# A nanobody against an acidic patch on a carboxylesterase

A glutamate projecting from a helix lay at the centre of this site on the target, a pimeloyl-ACP methyl ester carboxylesterase from Mucilaginibacter. The binder was a nanobody (VHH). Every structure and every verdict on binding here came from prediction, not measurement.

Target sequence: MDFVLKEEHGFSYIDEGEGEVLLLLHGLMGALSNWEDVVDRFKTNYRVIIPMLPIYDMPLLTTGVRSLSKFVHKFIKFKQLSNITVLGNSLGGHVALVYVLAHPENIKAMVLTGSSGLYENAFGGSFPRRESIDFVREKVQYTFYDPAIATDEMVNDIHKLINDRHSVLRLLAMAKSAIRHNMKKDLHKMNLPVCLIWGKDDKITPPEVAVEFSEELPNAELHWIDKCGHAPMMERPVEFNELLSVFLDKIKA

Starting binder: QWQLVESGGGLVQAGGSLRLSCTASGFTNKINVMGWYRQTAGNEREWVAFIGYKGKTHYADSVKGRFTISRDNAKNTVYLQMNSLKPEDTAVYYCAAFTSEKDEDGGYRDTYWGQGTPVTVSS

Computed backbone of the complex, before any changes:
Amino acid sequence: MDFVLKEEHGFSYIDEGEGEVLLLLHGLMGALSNWEDVVDRFKTNYRVIIPMLPIYDMPLLTTGVRSLSKFVHKFIKFKQLSNITVLGNSLGGHVALVYVLAHPENIKAMVLTGSSGLYENAFGGSFPRRESIDFVREKVQYTFYDPAIATDEMVNDIHKLINDRHSVLRLLAMAKSAIRHNMKKDLHKMNLPVCLIWGKDDKITPPEVAVEFSEELPNAELHWIDKCGHAPMMERPVEFNELLSVFLDKIKA
Amino acid sequence: QWQLVESGGGLVQAGGSLRLSCTASGFTNKINVMGWYRQTAGNEREWVAFIGYKGKTHYADSVKGRFTISRDNAKNTVYLQMNSLKPEDTAVYYCAAFTSEKDEDGGYRDTYWGQGTPVTVSS
Repeated sequence: MDFVLKEEHGFSYIDEGEGEVLLLLHGLMGALSNWEDVVDRFKTNYRVIIPMLPIYDMPLLTTGVRSLSKFVHKFIKFKQLSNITVLGNSLGGHVALVYVLAHPENIKAMVLTGSSGLYENAFGGSFPRRESIDFVREKVQYTFYDPAIATDEMVNDIHKLINDRHSVLRLLAMAKSAIRHNMKKDLHKMNLPVCLIWGKDDKITPPEVAVEFSEELPNAELHWIDKCGHAPMMERPVEFNELLSVFLDKIKA
Repeated sequence: QWQLVESGGGLVQAGGSLRLSCTASGFTNKINVMGWYRQTAGNEREWVAFIGYKGKTHYADSVKGRFTISRDNAKNTVYLQMNSLKPEDTAVYYCAAFTSEKDEDGGYRDTYWGQGTPVTVSS
């Protein structure tokens, strides 16, 4: 990843390009590099920003989706961002939903890909053999259609994360918060344009979850990507970016 | 209490047609999404088609253009019209219903499965 990591006032983030703001939110166990192909594609015409979400750095008792949404609000104010298109993957999508509900005035449009906020399987709810690198590899591979996407570096980084007691406790608390904070009753209130981009082979937030989002959100469009799991922007970046480009062009009008 | 009752499976020659149906009863909440999965021996269930309460349809690429899903909300019944059947369509077909429950602790989703109806497509 060739982007400059900026660190200011307790925030760590990427801020590339100029123009309308694309704010990208990563998921549980995610990294800023999850969005590198989106940054590369869109930095020429947009200001692409990725804050590092402090999932593992909050007090245990306050670790949750609502606290992450409040963090995103502080970041948005710090950078003085407005007219934002927010993109969220998995937990990042859930954070986007909570944020839009609380601060609809700041968000022009939303893109959800493999998003939490309705149903998700209990993927992040337990790690019974977390010491085993083979267990971790299988768990990471489960998030993708193509297991080759789960590089040794990715597997090792996640293994280190879940074998740190401080971090794994916060990871488990966040996963529990995401499951308990179901957005079903709130989706109908979100009238902004929403683009749903989903992998047909997503095992974490299965295809029927995308259908539910499409049915409940008043102004949503749903697009499928073949041979693609839980992180389409990583696994099928060309297809993801084309769908995203079409959506972004529509909302300019 | 709740039931998903499937019918319409069977043996058919390649190029033929079958119509599956599934009636849901005993549900206290609206069934937001109904659909069909299928499973071959030794493999995970794979989705075939979904239909939302408002009638939006979604298909797996392997069946698009050949299968048509529809639902009758008054009867809580979902149908799968399967045309131009291929030997590769041979599987046990499961009706699925998905609700979004608003229980005392907040909303959650329940997934309900039928018993499965075998479909065999001979060449």

Numbering runs sequentially along each chain and follows no antibody scheme. The central glutamate, Glu208, met the binder's Tyr37, Phe50, Phe98 and Arg109, while Glu212, Glu215 and Glu216 extended the target's acidic surface. Each step mutated the current lead, meaning the best binder so far, and only improvements were carried forward.

## CDR3 and CDR2 along the acidic helix

In the model, R109E rendered the binder less sticky toward the target. Arg109 in CDR3 had lain against the target's Tyr119 and formed a salt bridge with Glu208. Glutamate kept only the tyrosine contact, and the binder shifted, plausibly because attraction to Glu208 had become repulsion.

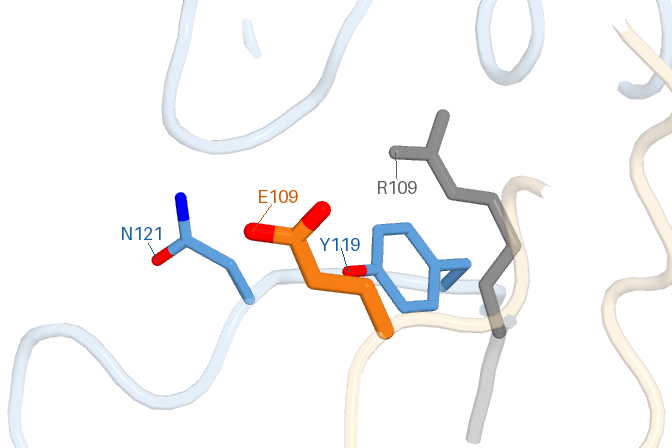
R109E near target Tyr119 and Asn121, with the old binder laid onto the new pose, the old side chain gray, the new one orange and target residues blue. The close-ups each come from a single predicted structure, whose polar contacts are dashed; the description keeps to bonds found in a majority of the models.

With K56Y, predicted binding went down sharply. Lys56 in CDR2 had hydrogen-bonded to the target's Ser214, whereas the tyrosine variant could not be placed reliably. A bulky, neutral ring may have suited this acidic neighbourhood less than a flexible cation did.

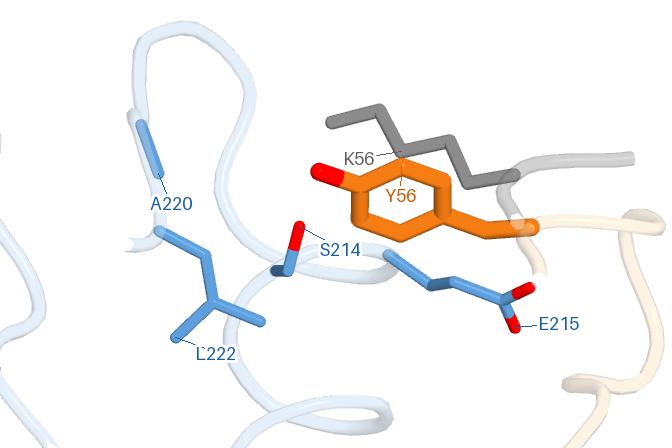
K56Y with target Ser214, Glu215, Ala220 and Leu222.

Computationally, the binder carrying T99D bound comparably to the current lead. Thr99 in CDR3 had no lasting partner. Aspartate formed a salt bridge with the target's Lys184 but also approached its Glu212, so attraction and repulsion may have cancelled.

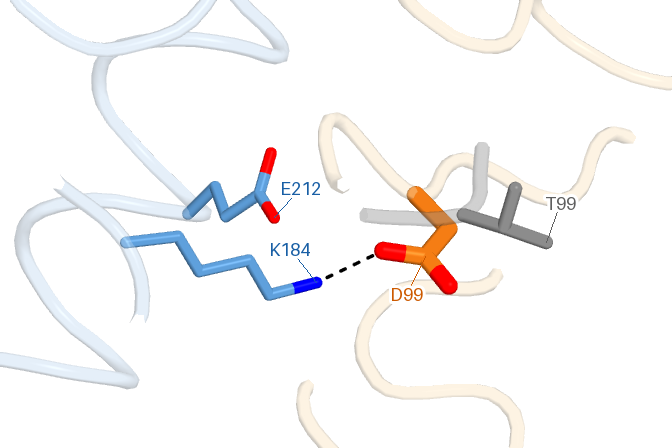
T99D with target Lys184 and Glu212.

T57A probably left the binder holding the target about as tightly, by prediction. Neither threonine nor alanine at this CDR2 position engaged the target steadily. Contacts gained elsewhere, including a salt bridge from binder Arg109 to target Glu212, brought no evident benefit.

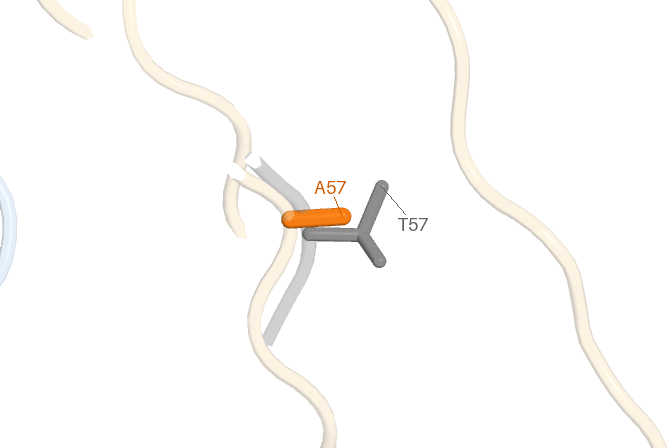
T57A, with no target residue close enough to be drawn.

Following Y59H, modelled binding was essentially unaltered. Tyr59 in CDR2 had only grazed the target's Lys200, and histidine made no steady contact. The binder's Tyr37 and Trp47 lost hydrogen bonds while its Lys54 gained a salt bridge to target Glu216, perhaps an even trade.

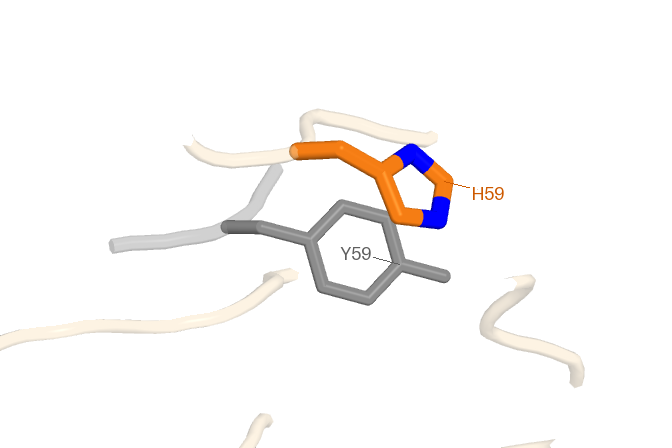
Y59H, with no target residue near enough to show.

## Position 98 opposite the central glutamate

F98H made the binder no more or less sticky in the calculation. Phe98 in CDR3 had rested against the target's Glu208, and histidine did the same. One flat ring apparently could replace another despite the difference in polarity.

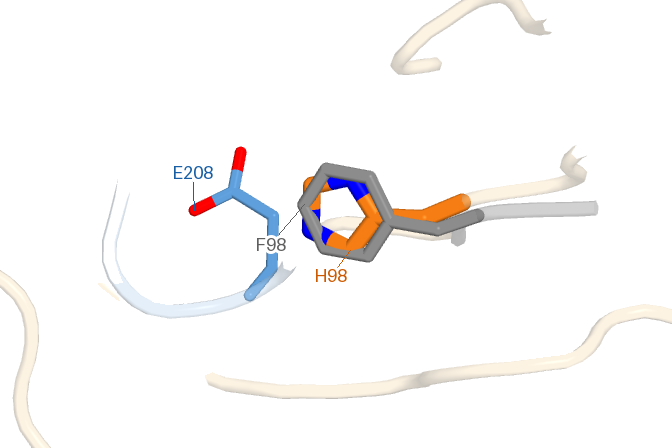
F98H with target Glu208.

With F98G, computed binding went down. Glycine removed the ring that had met the target's Glu208, and no dependable binding geometry emerged. Lost packing or a more flexible backbone could have been responsible. The starting design remained the current lead.

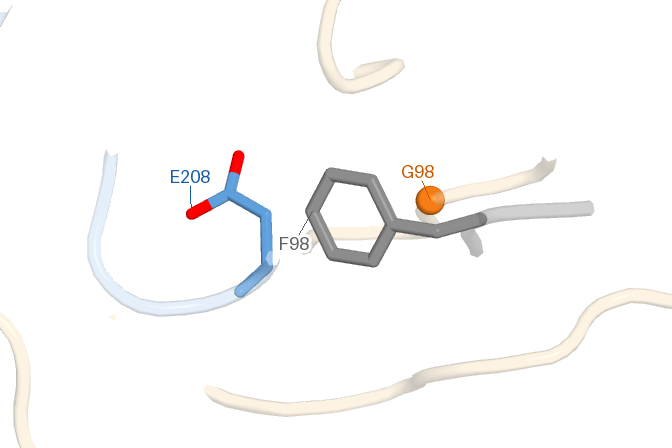
F98G with target Glu208.

## The loops across the helix and its flanks

The binder carrying N32D and H58E was predicted to bind more favorably, and it became the current lead. In CDR1, Asn32 had only brushed the target, whereas Asp32 formed a salt bridge with target Lys184, albeit near the like charge of Glu212. In CDR2, Glu58 kept the histidine's contacts with target Val211 and Leu222, and added packing and a hydrogen bond with Trp224, whose indole NH is a natural partner for a carboxylate. The binder's Gly55 and Lys56 also gained backbone hydrogen bonds to target Glu215. This step alone could not divide the credit between the mutations.

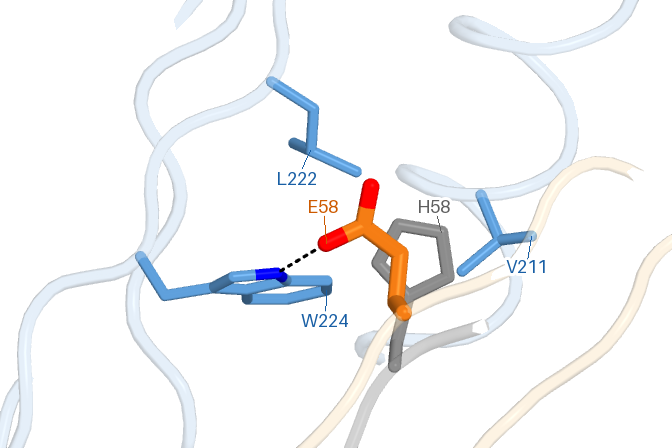
H58E with target Val211, Leu222 and Trp224.

Together, Y53N and F98N probably left the binder holding on far less tightly, according to the model. Tyr53 in CDR2 had bonded through its backbone to target Glu215, and Phe98 had leaned on target Glu208. With both rings replaced by small amides, the complex could not be modelled confidently, and either mutation or both may have been responsible.

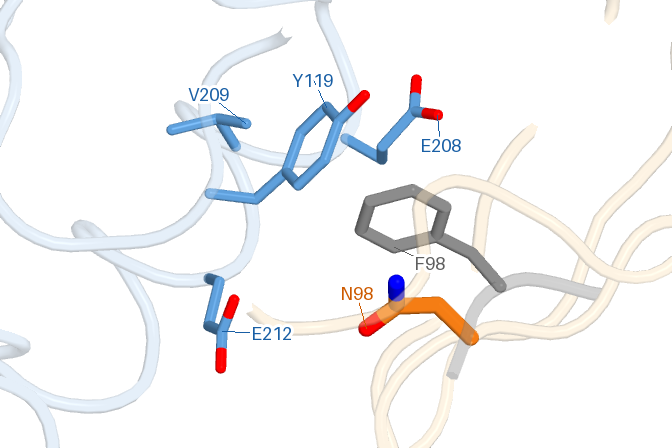
F98N with target Tyr119, Glu208, Val209 and Glu212.

Following G107W, predicted binding was enhanced, and the mutation was kept. Gly107 in CDR3 had shared a backbone hydrogen bond with the target's Ile179. Tryptophan lay against target Asn182, and binder Val33 gained contact with target Glu208. The broad indole presumably covered surface that glycine could not reach.

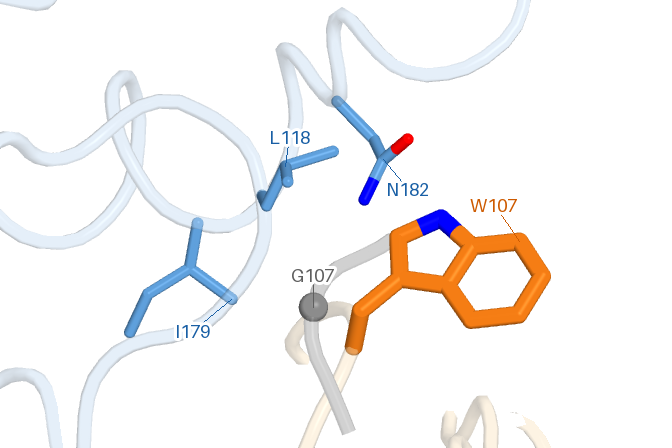
G107W with target Leu118, Ile179 and Asn182.

In the model, F98L with Y108L rendered the binder less sticky. Leu98 still met target Glu208 and also reached Tyr119, while Leu108 lost the faint contact that its predecessor had made with that target tyrosine. The binder's Trp107 also came away from target Asn182. These losses may have outweighed new polar contacts elsewhere, but neither mutation was tested alone.

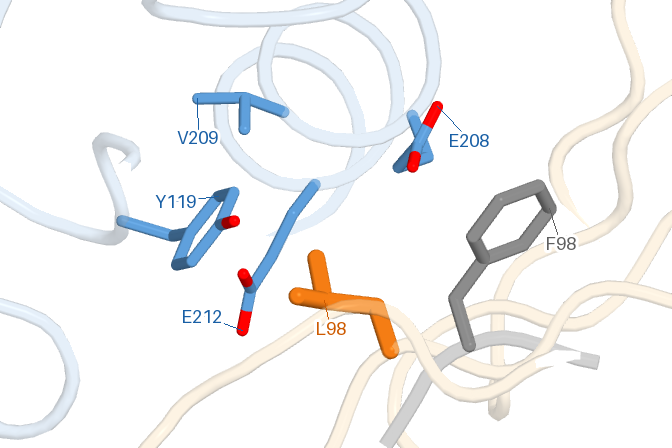
F98L with target Tyr119, Glu208, Val209 and Glu212.

## The CDR1 side of the interface

With the reversion D32N, expected binding stayed put. Asparagine gave up the salt bridge to target Lys184 but replaced the charge conflict at Glu212 with a hydrogen bond. This pointed to H58E as the likelier source of the earlier paired gain. The current lead retained Asp32.

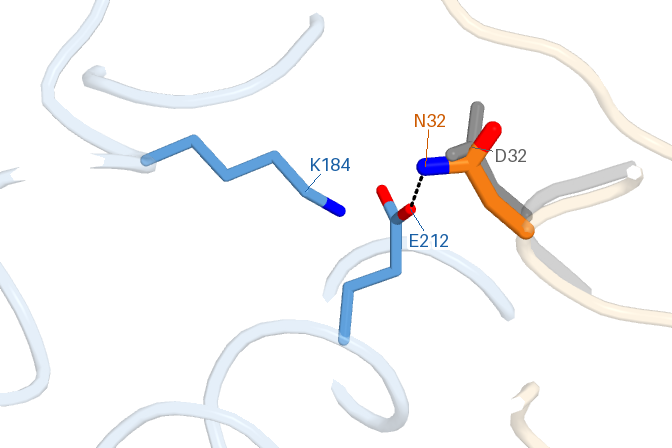
D32N with target Lys184 and Glu212.

Computationally, the binder carrying M34F bound more favorably than the current lead and replaced it. Neither methionine nor phenylalanine touched the target steadily, so the contacts did not explain the gain. This position usually points into a nanobody's core, where a ring might help support the loops.

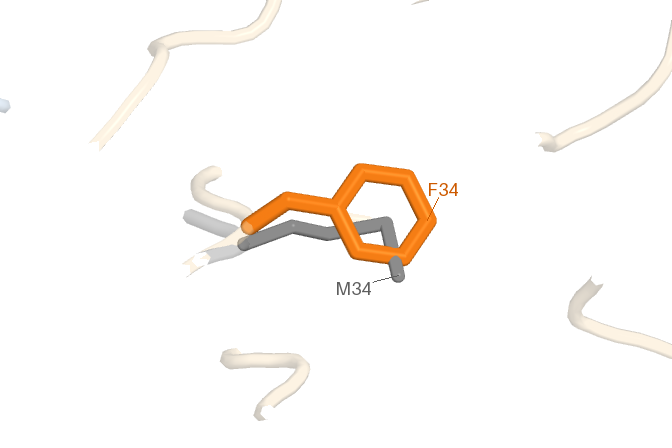
M34F, with no target residue close enough to be drawn.

D32N combined with D110N probably left the modelled grip just as tight, and neither was kept. Asn32 again traded the salt bridge with target Lys184 for a hydrogen bond to Glu212. Position 110 in CDR3 had no steady partner as either acid or amide.

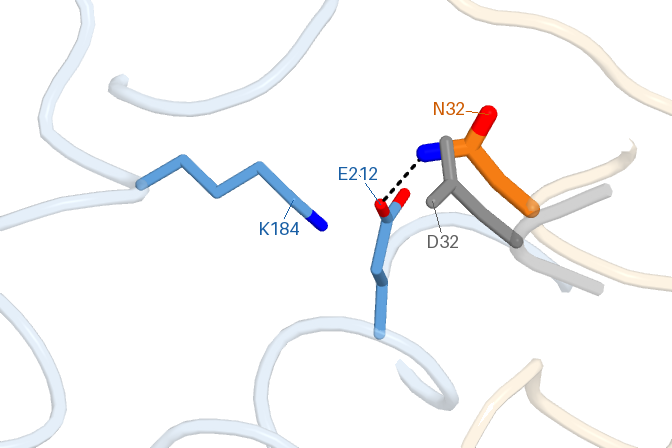
D32N, from the paired mutation, with target Lys184 and Glu212.

## The base of CDR3

Following S100N, computed binding was reduced. Ser100 had skimmed the target's Lys184, and asparagine made no lasting contact. The larger side chain may have fitted the loop less well, although so small a change in contacts explained little.

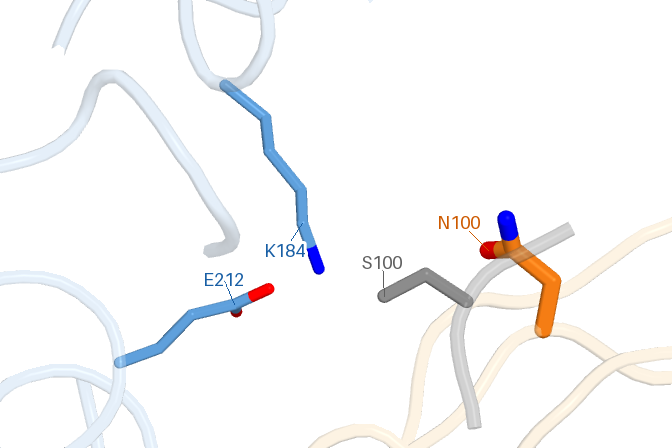
S100N with target Lys184 and Glu212.

F98R made the binder less sticky in the prediction. Arginine lost the phenylalanine's packing against target Glu208 and lay against Tyr119 instead, forming no salt bridge despite the nearby acids. Binder Tyr37 regained its hydrogen bond to target Glu208, but this did not compensate. Taken with the other variants, the result suggested that position 98 needed a flat ring more than a complementary charge.

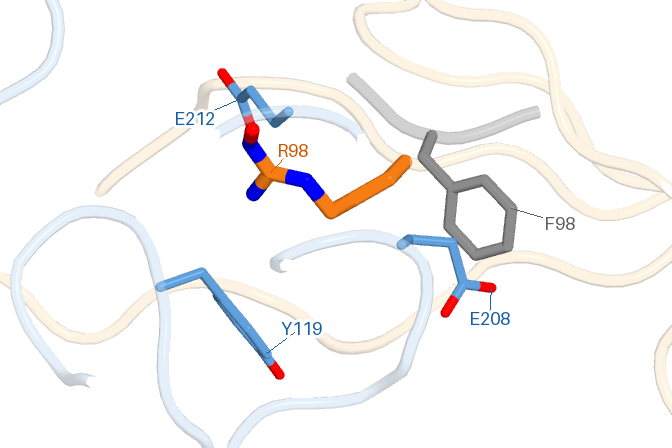
F98R with target Tyr119, Glu208 and Glu212.

With E101R, predicted binding went up, and the mutation was carried forward. Neither side chain contacted the target steadily, although binder Tyr108 now settled against target Ile179. Reversing the charge may have improved long-range attraction to the acidic site or adjusted the loop, but no direct contact accounted for the gain.

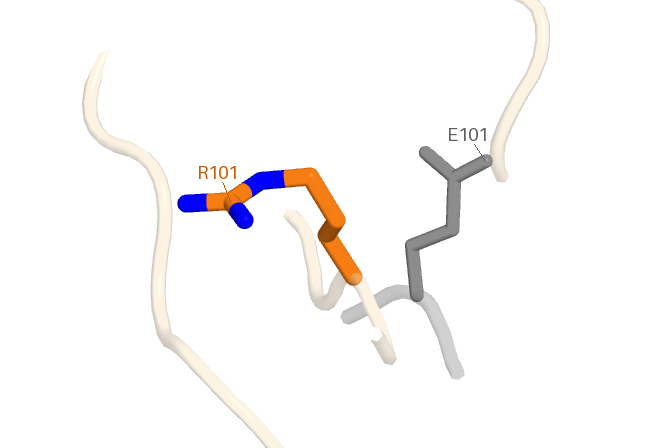
E101R, with no target residue near enough to show.

## The interface as a whole

The best design of the series carried N32D, M34F, H58E, E101R and G107W. It ranked far above the start in predicted binding, and its interface was modelled with confidence.

Final binder: QWQLVESGGGLVQAGGSLRLSCTASGFTNKIDVFGWYRQTAGNEREWVAFIGYKGKTEYADSVKGRFTISRDNAKNTVYLQMNSLKPEDTAVYYCAAFTSRKDEDGWYRDTYWGQGTPVTVSS

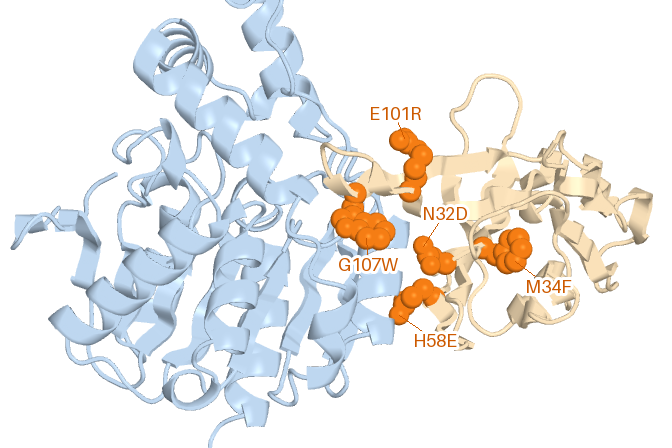
The whole final complex, with the target pale blue, the binder pale orange and side chains that differ from the start as orange spheres.

At the centre of the site, the predictions favored arginine at binder position 109, paired with target Glu208 and Glu212, and a flat ring at 98, either phenylalanine or histidine. In CDR2 they favored lysine at 56, within a stretch of backbone bonded to target Glu215, and probably glutamate at 58, facing target Trp224. The binder's Trp47 and Phe50 covered target Pro207, and its Asp61 paired with target Lys200, although these were never varied. Tryptophan at 107 added packing on the flank, while phenylalanine at 34 and arginine at 101 seemed to help indirectly.

The predictions disfavored glutamate at binder position 109, tyrosine at 56, asparagine at 100 and removal of the ring at 98. Aspartate at 32 or 99 offered no clear advantage, apparently because reaching the target's Lys184 also meant approaching its Glu212. Positive charge generally suited this acidic site in the models, provided that it did not displace the ring resting on the target's Glu208.